# Nanobody variants against a DUF4440 domain-containing protein

The nanobody covers a surface of the DUF4440 domain-containing protein where strands rich in aromatic side chains meet helices and loops carrying charged and polar groups.

Target sequence: MTALSKADVIRNLFAAYLAEDRDAVEGIFAEDFRFTSPFDDRLDKATYFERCWRGSDWIAQHKLERIVIDGDTAIVTYRCVATDGKSFRNTEIMAFDGERIAAIEVYFGAAYRDGEFVPLPAG

Starting nanobody sequence: QLQLVESGGGLVQAGGSLRLSCTASGSAGLMGWFRQGPGKEREFVASIFWNNGGTYYVDSVKGRFTISRDNAKNTLYLQMNSLKSEDTAVYYCAAYTTIKPYPHEHWGKGTRVTVSS

Predicted structure:
Amino acid sequence: MTALSKADVIRNLFAAYLAEDRDAVEGIFAEDFRFTSPFDDRLDKATYFERCWRGSDWIAQHKLERIVIDGDTAIVTYRCVATDGKSFRNTEIMAFDGERIAAIEVYFGAAYRDGEFVPLPAG
Amino acid sequence: QLQLVESGGGLVQAGGSLRLSCTASGSAGLMGWFRQGPGKEREFVASIFWNNGGTYYVDSVKGRFTISRDNAKNTLYLQMNSLKSEDTAVYYCAAYTTIKPYPHEHWGKGTRVTVSS
């Protein structure tokens, strides 16, 4: 029996985000999942879905540009286009526990709209 | 949509104190206060990281203003002491969230503080 590759799990995750399928996303995360971003310091899974998940159609498309697997760690660079025309690229570092994602850390890229820079929110 | 409602503004004499409150309809990762004085650009005043309580202040208010939070009530506070006429401004509450995959900012409508000499 062939287990899903980490790259396949990542592709499934991003497809689930685009489909706004919360249950599918939660099923990919380990029980002890932690989320980190410039605003978030190792949120547990429940807090992640309360604060960081919005069942909304604000993302029009994703394009996964690079997936690098190093043992139980993956580095993913991707491009997004929001429904309001914003375009941006992010990098995420993911830690795996088996076939499940145990941690995600997001590094935000700059956003552009119609070729013009969109400033990031003040921090 | 995260909603932010400020309160506590008013008229106060120089040297006096005032406490601003901002109630959020949900949680955020980083919250803060900005202000806009007459004819000026909006400027940063103070911020606090919600989980660990780390705080930052603009130099002009250090030692006089204290930012704090009540996690259970999703409420942010700004205690303003030793007020000066240059502190006169509309004070805005701001909150920053990550709605994966991107950061979002949210603003209240502001509360006016007038410091009379």

Numbering runs sequentially along each chain and follows no antibody scheme. At the start, most contacts come from the binder's third variable loop, CDR3. Its Thr98 hydrogen-bonds to target Ser37 and Asp40, its Lys100 pairs with target Glu92, and its Pro101 and Tyr102 lie against target Phe88. All structures and outcomes here are model predictions, and experiments could show something different. Each mutant is built on the best design so far, the incumbent, and compared with it.

1. Y102V is predicted to be neutral, and the starting design stays. Binder Tyr102 lies against target Trp58, Lys86, Phe88 and Ala111, whereas valine touches Ile59 and Phe88. Binder Lys100 gains a salt bridge to target Glu20, which may offset the loss of the ring.

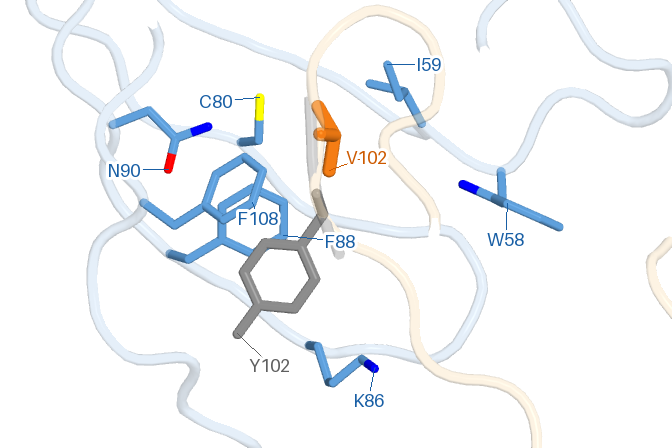
Y102V, with the old side chain gray, the new one orange and target residues blue, including Trp58, Ile59, Lys86 and Phe88. Dashes in these pictures mark polar contacts in a single prediction; the text follows the consensus of the predictions, so the two can differ.

2. Y102S is disfavored by the calculation. The mutant cannot be placed reliably on the target, so its contacts are unknown. Since valine is tolerated in the same background, a small polar serine probably offers too little nonpolar surface near target Trp58 and Phe88.

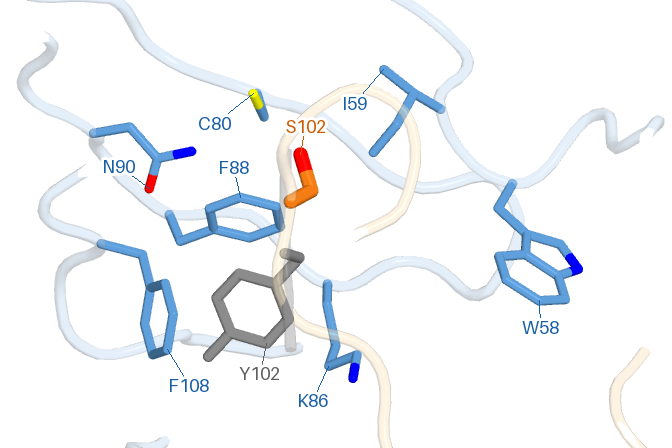
Y102S, shown with target Trp58, Ile59 and Phe88.

3. H104N brings neither a predicted gain nor a loss, and is set aside. Binder His104 rests on target Trp58, while asparagine finds no lasting partner. The histidine contact therefore seems to contribute little.

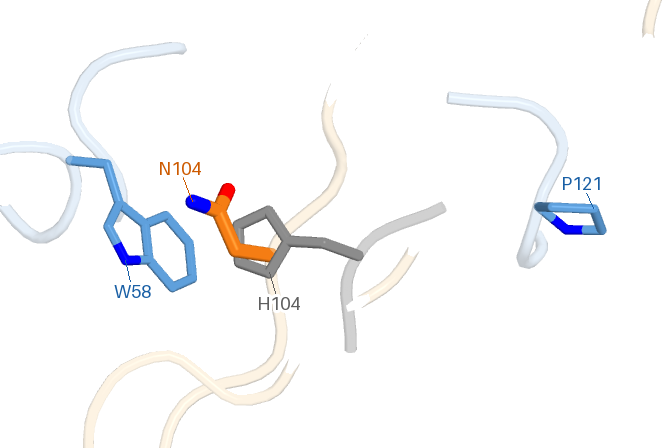
H104N beside target Trp58 and Pro121.

4. For T98E, the predicted effect is negative. Binder Thr98 fits against target Phe35, Ser37 and Phe108 and hydrogen-bonds to Ser37 and Asp40. Glutamate yields no dependable model of the complex, plausibly because it is too long for this niche and brings a negative charge toward Asp40.

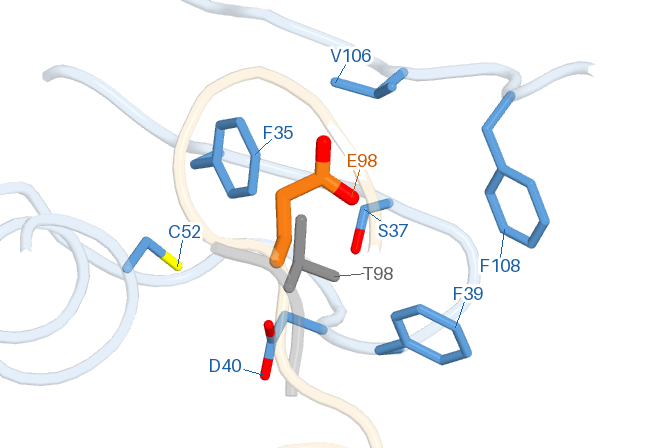
T98E among target Phe35, Ser37, Asp40 and Phe108.

5. S27D gives a large predicted gain and becomes the incumbent. The hydrogen bond from binder Ser27 to target Arg51 gives way to one between the Asp27 backbone and target Arg54. Farther off, binder Lys100 gains salt bridges to target Glu20 and Asp57. An acid should suit the neighborhood of these arginines, but Asp27 makes no salt bridge in this model, so some of the benefit may come from the resettling of CDR3.

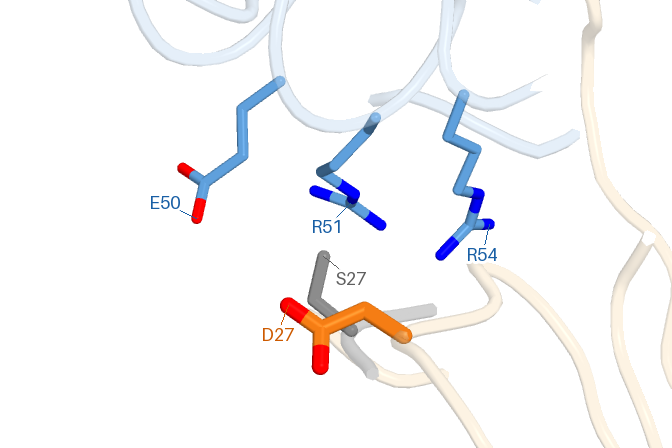
S27D near target Glu50, Arg51 and Arg54.

6. P101N is about level with the incumbent by the score, so proline stays. Binder Pro101 now sits against target Tyr17. Asparagine hydrogen-bonds to target Tyr17, Tyr48 and Glu92 and touches Phe35 and Val106, while the binder shifts position. The new bonds may only repay the cost of taking an amide out of water.

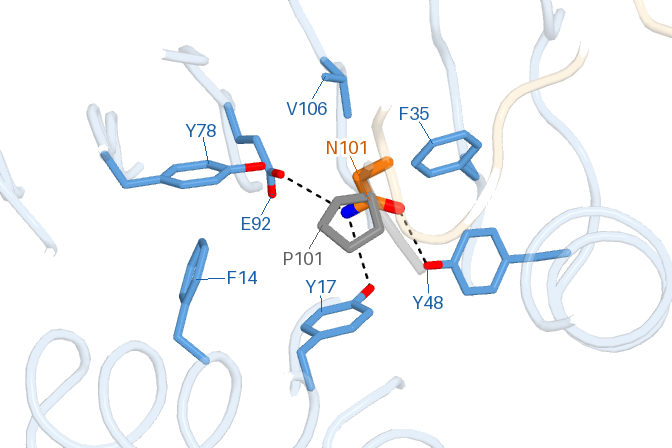
P101N with target Tyr17, Phe35, Tyr48 and Glu92.

7. W50D/T98R is predicted to be strongly deleterious. Binder Trp50 only grazes target Arg51, whereas binder Thr98 bonds to target Ser37 and Asp40, and the mutant has no trustworthy placement. Forcing arginine into the threonine's niche is the likelier cause, although neither change is tested alone.

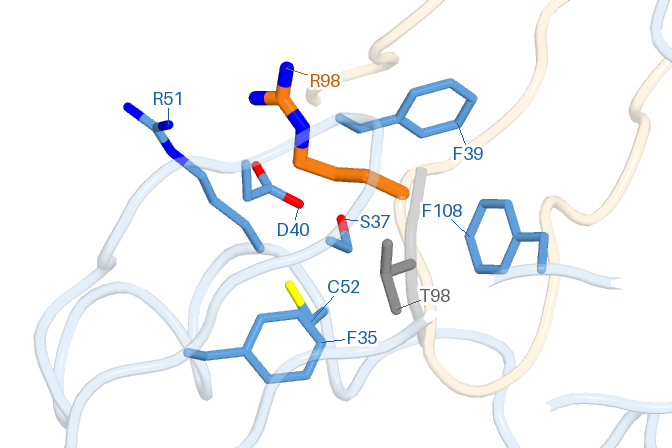
The T98R change, with target Phe35, Ser37, Asp40 and Phe108.

8. Y102V, now in the Asp27 background, is strongly disfavored by the calculation. In this incumbent, binder Tyr102 meets target Asp57, Ile59, Tyr78 and Cys80, while valine meets Trp58, Ile59, Cys80 and Phe88. Packing persists, but binder Lys100 loses its salt bridges to target Glu20 and Asp57. That indirect loss may explain why a previously neutral change is costly here.

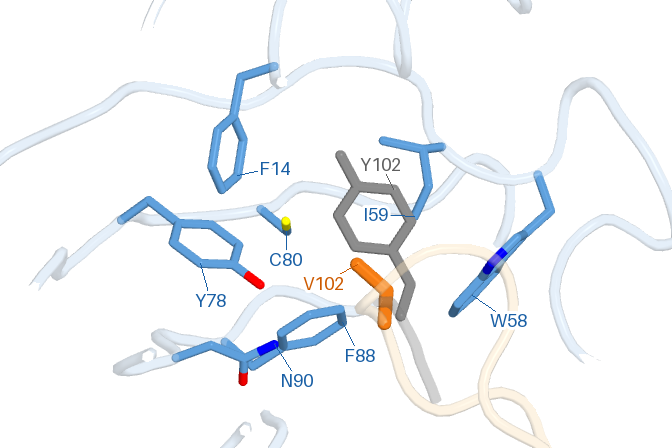
Y102V amid target Trp58, Ile59, Tyr78, Cys80 and Phe88.

9. T97S/P103A has essentially no predicted effect and is not kept. Binder residue 97 only brushes target Phe39 as either threonine or serine. At binder position 103, alanine keeps proline's contact with target Phe108 and gives up Phe88. New packing by binder Tyr96 and Ile99 may balance the losses.

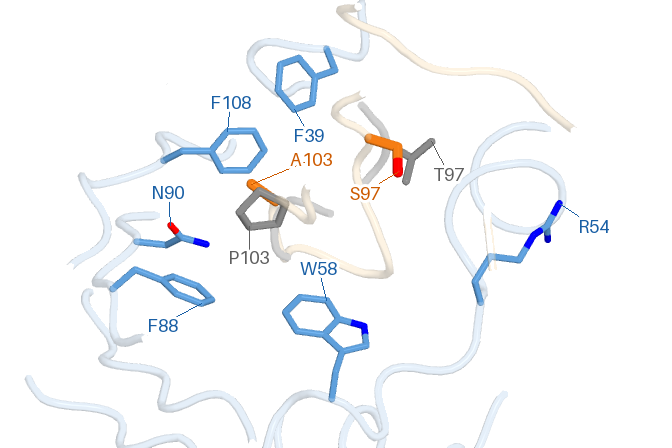
T97S/P103A, with target Phe39, Arg54, Phe88 and Phe108.

10. T98S/P103A produces a large predicted loss. Binder Ser98 retains threonine's contacts with target Phe35, Ser37 and Asp40, and binder Ala103 still touches target Phe108. However, the binder shifts, and its Lys100 parts from target Glu20. Because P103A is tolerated in the preceding mutant, suspicion falls on the missing threonine methyl, which may help seat the loop, though the two changes could act jointly.

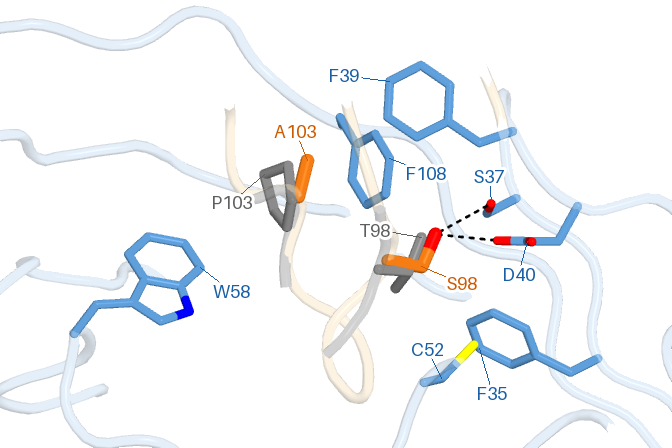
T98S/P103A, with target Phe35, Ser37, Asp40 and Phe108.

11. N51D is favored by the calculation and joins S27D in the incumbent. Binder Asn51 simply rests against target Asp41, but aspartate hydrogen-bonds to that residue's backbone and forms a salt bridge with target Arg51. The side chain hardly changes in size, so the benefit probably comes from a well-placed negative charge.

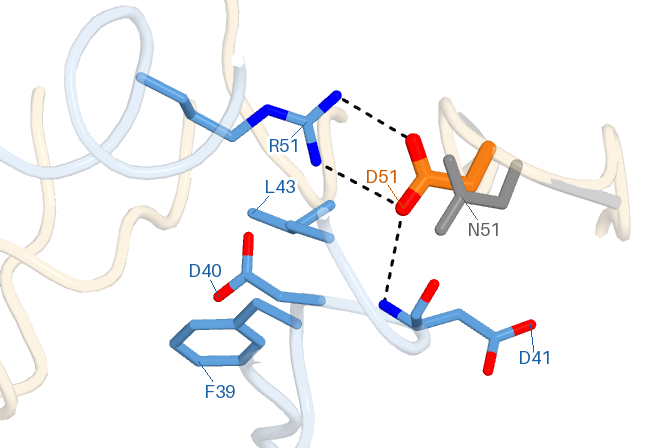
Binder change N51D beside target Asp40, Asp41 and Arg51.

12. G29R is inferior by the score. Binder Gly29 lies at the edge of contact with target Phe39 and Arg51. Arginine reaches Phe39 but brings its positive charge close to target Arg51, and binder Asp51 loses its bond to the target Asp41 backbone. Both repulsion and crowding are possible causes.

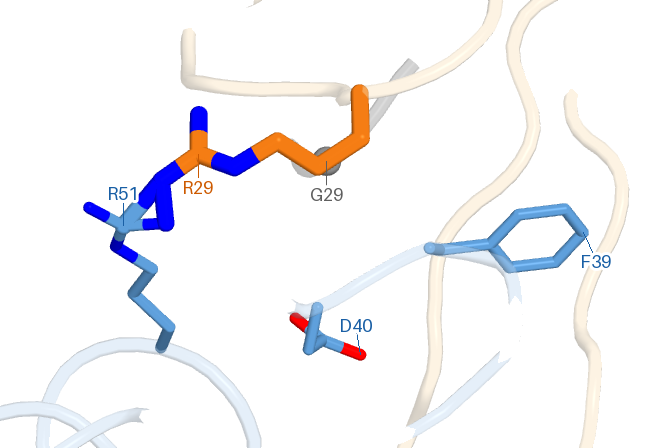
G29R near target Phe39, Asp40 and Arg51.

13. With G29M, the predicted effect is also negative. Methionine lies against target Phe39 without adding a charge, yet the bond from binder Asp51 to target Asp41 disappears again. Bulk is what the two replacements share, suggesting that glycine leaves room its neighbors need.

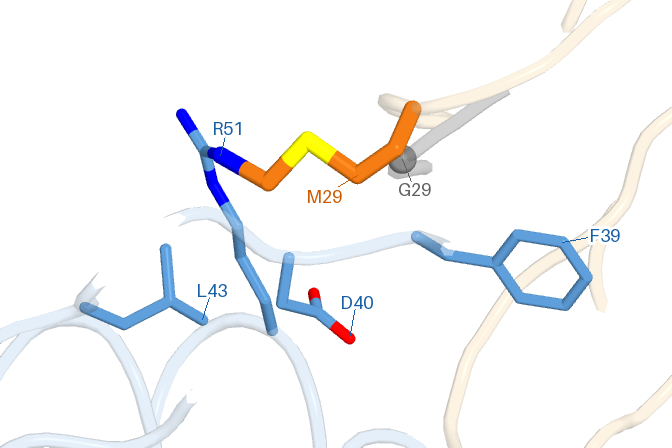
G29M near target Phe39, Leu43 and Arg51.

14. P101A/Y102V is predicted to be deleterious. Binder Ala101 keeps the backbone bond to target Asn90 but lacks proline's contact with Tyr17. Binder Val102 retains nonpolar partners while giving up tyrosine's hydrogen bond to target His62. The salt bridge from binder Lys100 to target Glu20 also breaks, and these losses apparently outweigh a new one between binder Asp27 and target Arg51.

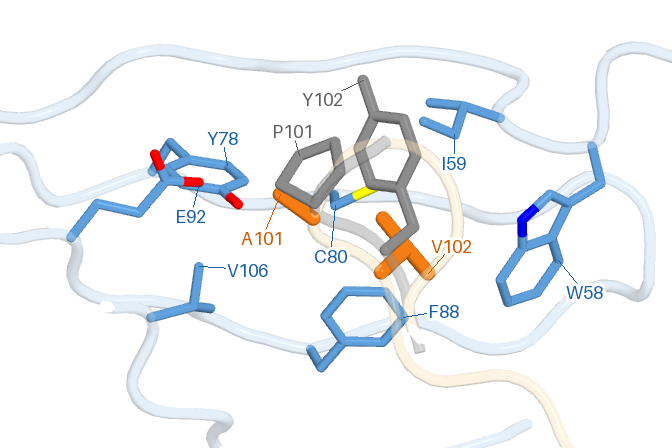
P101A/Y102V among target Trp58, Ile59, Tyr78 and Phe88.

15. The calculation disfavors D51P/Y102F. Binder Pro51 touches target Asp41 but can supply neither aspartate's hydrogen bond nor its salt bridge to target Arg51. Binder Phe102 stays against target Ile59, Tyr78 and Cys80, without a hydroxyl to offer His62. Each change removes polar contacts, and their shares of the loss cannot be separated.

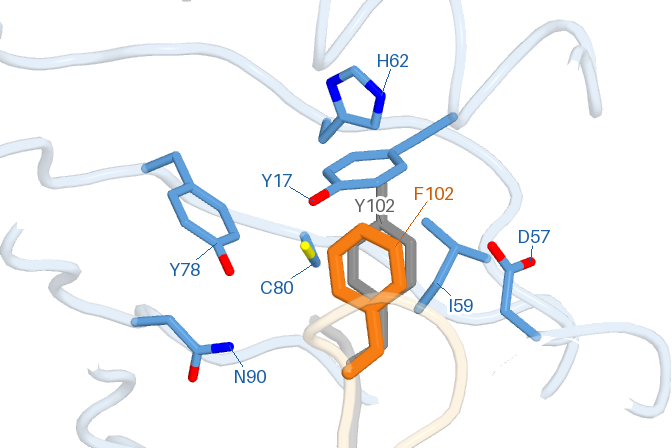
The Y102F change, with target Ile59, His62, Tyr78 and Cys80.

16. P101Y is predicted to be neutral, leaving the incumbent in place. Where binder Pro101 touches target Tyr17, tyrosine also reaches Phe14, Ile59, Tyr78 and Cys80 and hydrogen-bonds to His62. There is evidently room for a ring, but binder Ile99 and Lys100 lose contacts with target Arg54, perhaps cancelling the added packing.

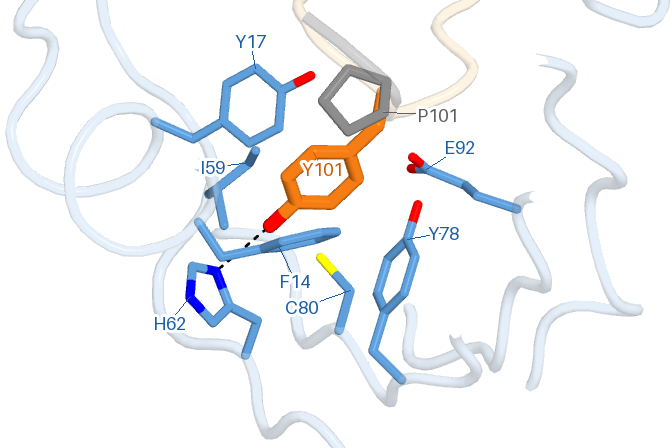
P101Y amid target Phe14, Tyr17, His62 and Tyr78.

17. L30M/Y96D is far inferior by the score. In the incumbent, binder Leu30 and Tyr96 both lean on target Phe39, and the tyrosine also meets target Pro121. No reliable complex emerges for the mutant. Replacing an aromatic ring with a carboxylate at this nonpolar patch seems the harsher change, but methionine may contribute.

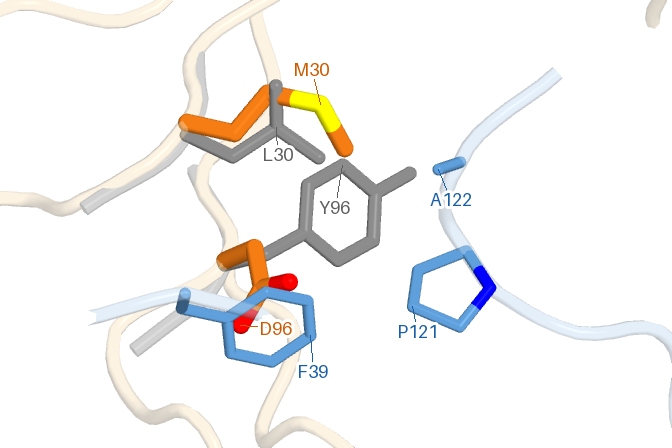
L30M/Y96D laid onto the incumbent's pose, with target Phe39, Pro121 and Ala122.

18. D51N/I99R results in a predicted loss. Binder Ile99 lies against target Arg54 and Trp58, whereas arginine pairs with Glu20, touches Trp53 and Asp57, and bonds to the backbone of Arg54 and Gly55. Binder Asn51, meanwhile, forfeits the salt bridge to target Arg51 and scarcely reaches Asp41. Undoing N51D could account for the result, leaving the effect of arginine itself uncertain.

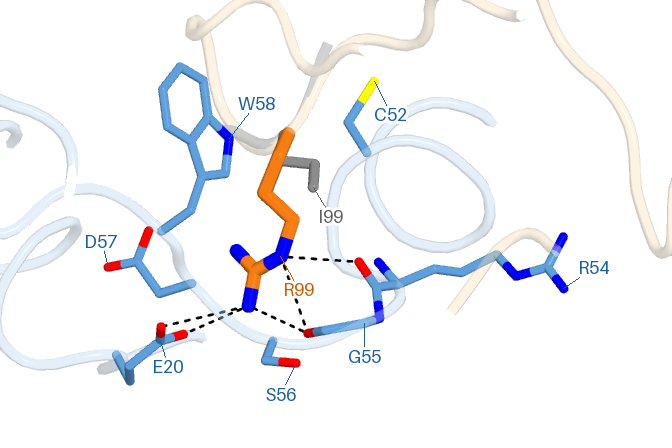
The I99R change, with target Glu20, Arg54, Gly55 and Asp57.

19. P101G/Y102V is predicted to be beneficial and becomes the incumbent. Binder Gly101 gives up proline's contact with target Tyr17, but its backbone bonds to Tyr78 as well as Asn90. Binder Val102 loses tyrosine's bond to target His62 and settles against Trp58, Cys80 and Phe88. Binder Lys100 now bonds to His62 through its backbone and keeps its pairing with target Glu20. Only a methyl group separates this mutant from the disfavored P101A/Y102V, so glycine's flexibility or small size probably lets the loop accommodate valine. Glycine is untested alongside tyrosine.

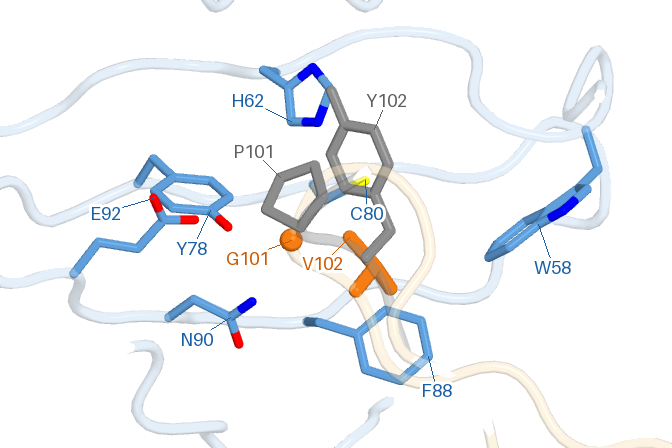
P101G/Y102V among target Trp58, His62, Tyr78, Phe88 and Asn90.

The best design overall carries S27D/N51D/P101G/Y102V. It is far superior to the start by the score, and its interface is modelled with confidence.

Final nanobody sequence: QLQLVESGGGLVQAGGSLRLSCTASGDAGLMGWFRQGPGKEREFVASIFWDNGGTYYVDSVKGRFTISRDNAKNTLYLQMNSLKSEDTAVYYCAAYTTIKGVPHEHWGKGTRVTVSS

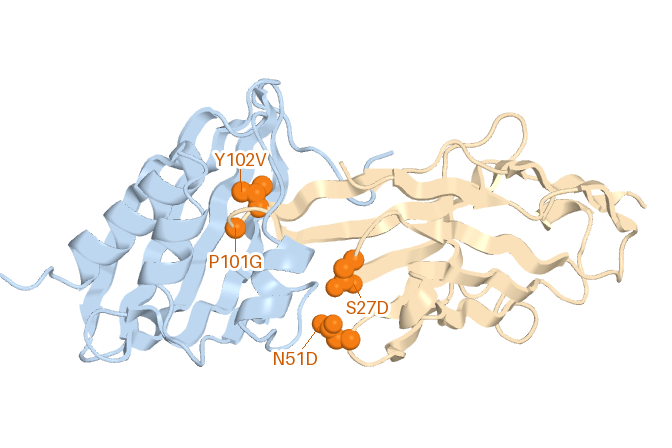
The whole final complex, with the target pale blue, the binder pale orange and the side chains that differ from the start as orange spheres.

Against this target, the predictions favor aspartate at binder positions 27 and 51, both of which pair with target Arg51 in the final model. Nearby, they prefer glycine at binder position 29 to a long side chain. They also favor keeping binder Leu30 and Tyr96 against target Phe39, although these are only changed together. Binder position 98 appears to need threonine, with a hydroxyl for target Ser37 and Asp40 and a compact shape beside Phe35. Every mutant that replaces it fares worse, including the one with serine.

In the rest of CDR3, the predictions favor a lysine at binder position 100 that can reach target Glu20. This is an inference, since the lysine is never changed, but several disfavored mutants lose that bridge. Binder position 101 tolerates asparagine or tyrosine without gain, and position 102 appears to need nonpolar surface. The best pairing tried is Gly101 with Val102, whereas valine after proline or alanine is neutral at best. Binder positions 97, 103 and 104 seem more forgiving. The changes to avoid, all on the binder, are bulk at 29, loss of the acid at 51, charge at 96 or 98, and a small polar side chain at 102.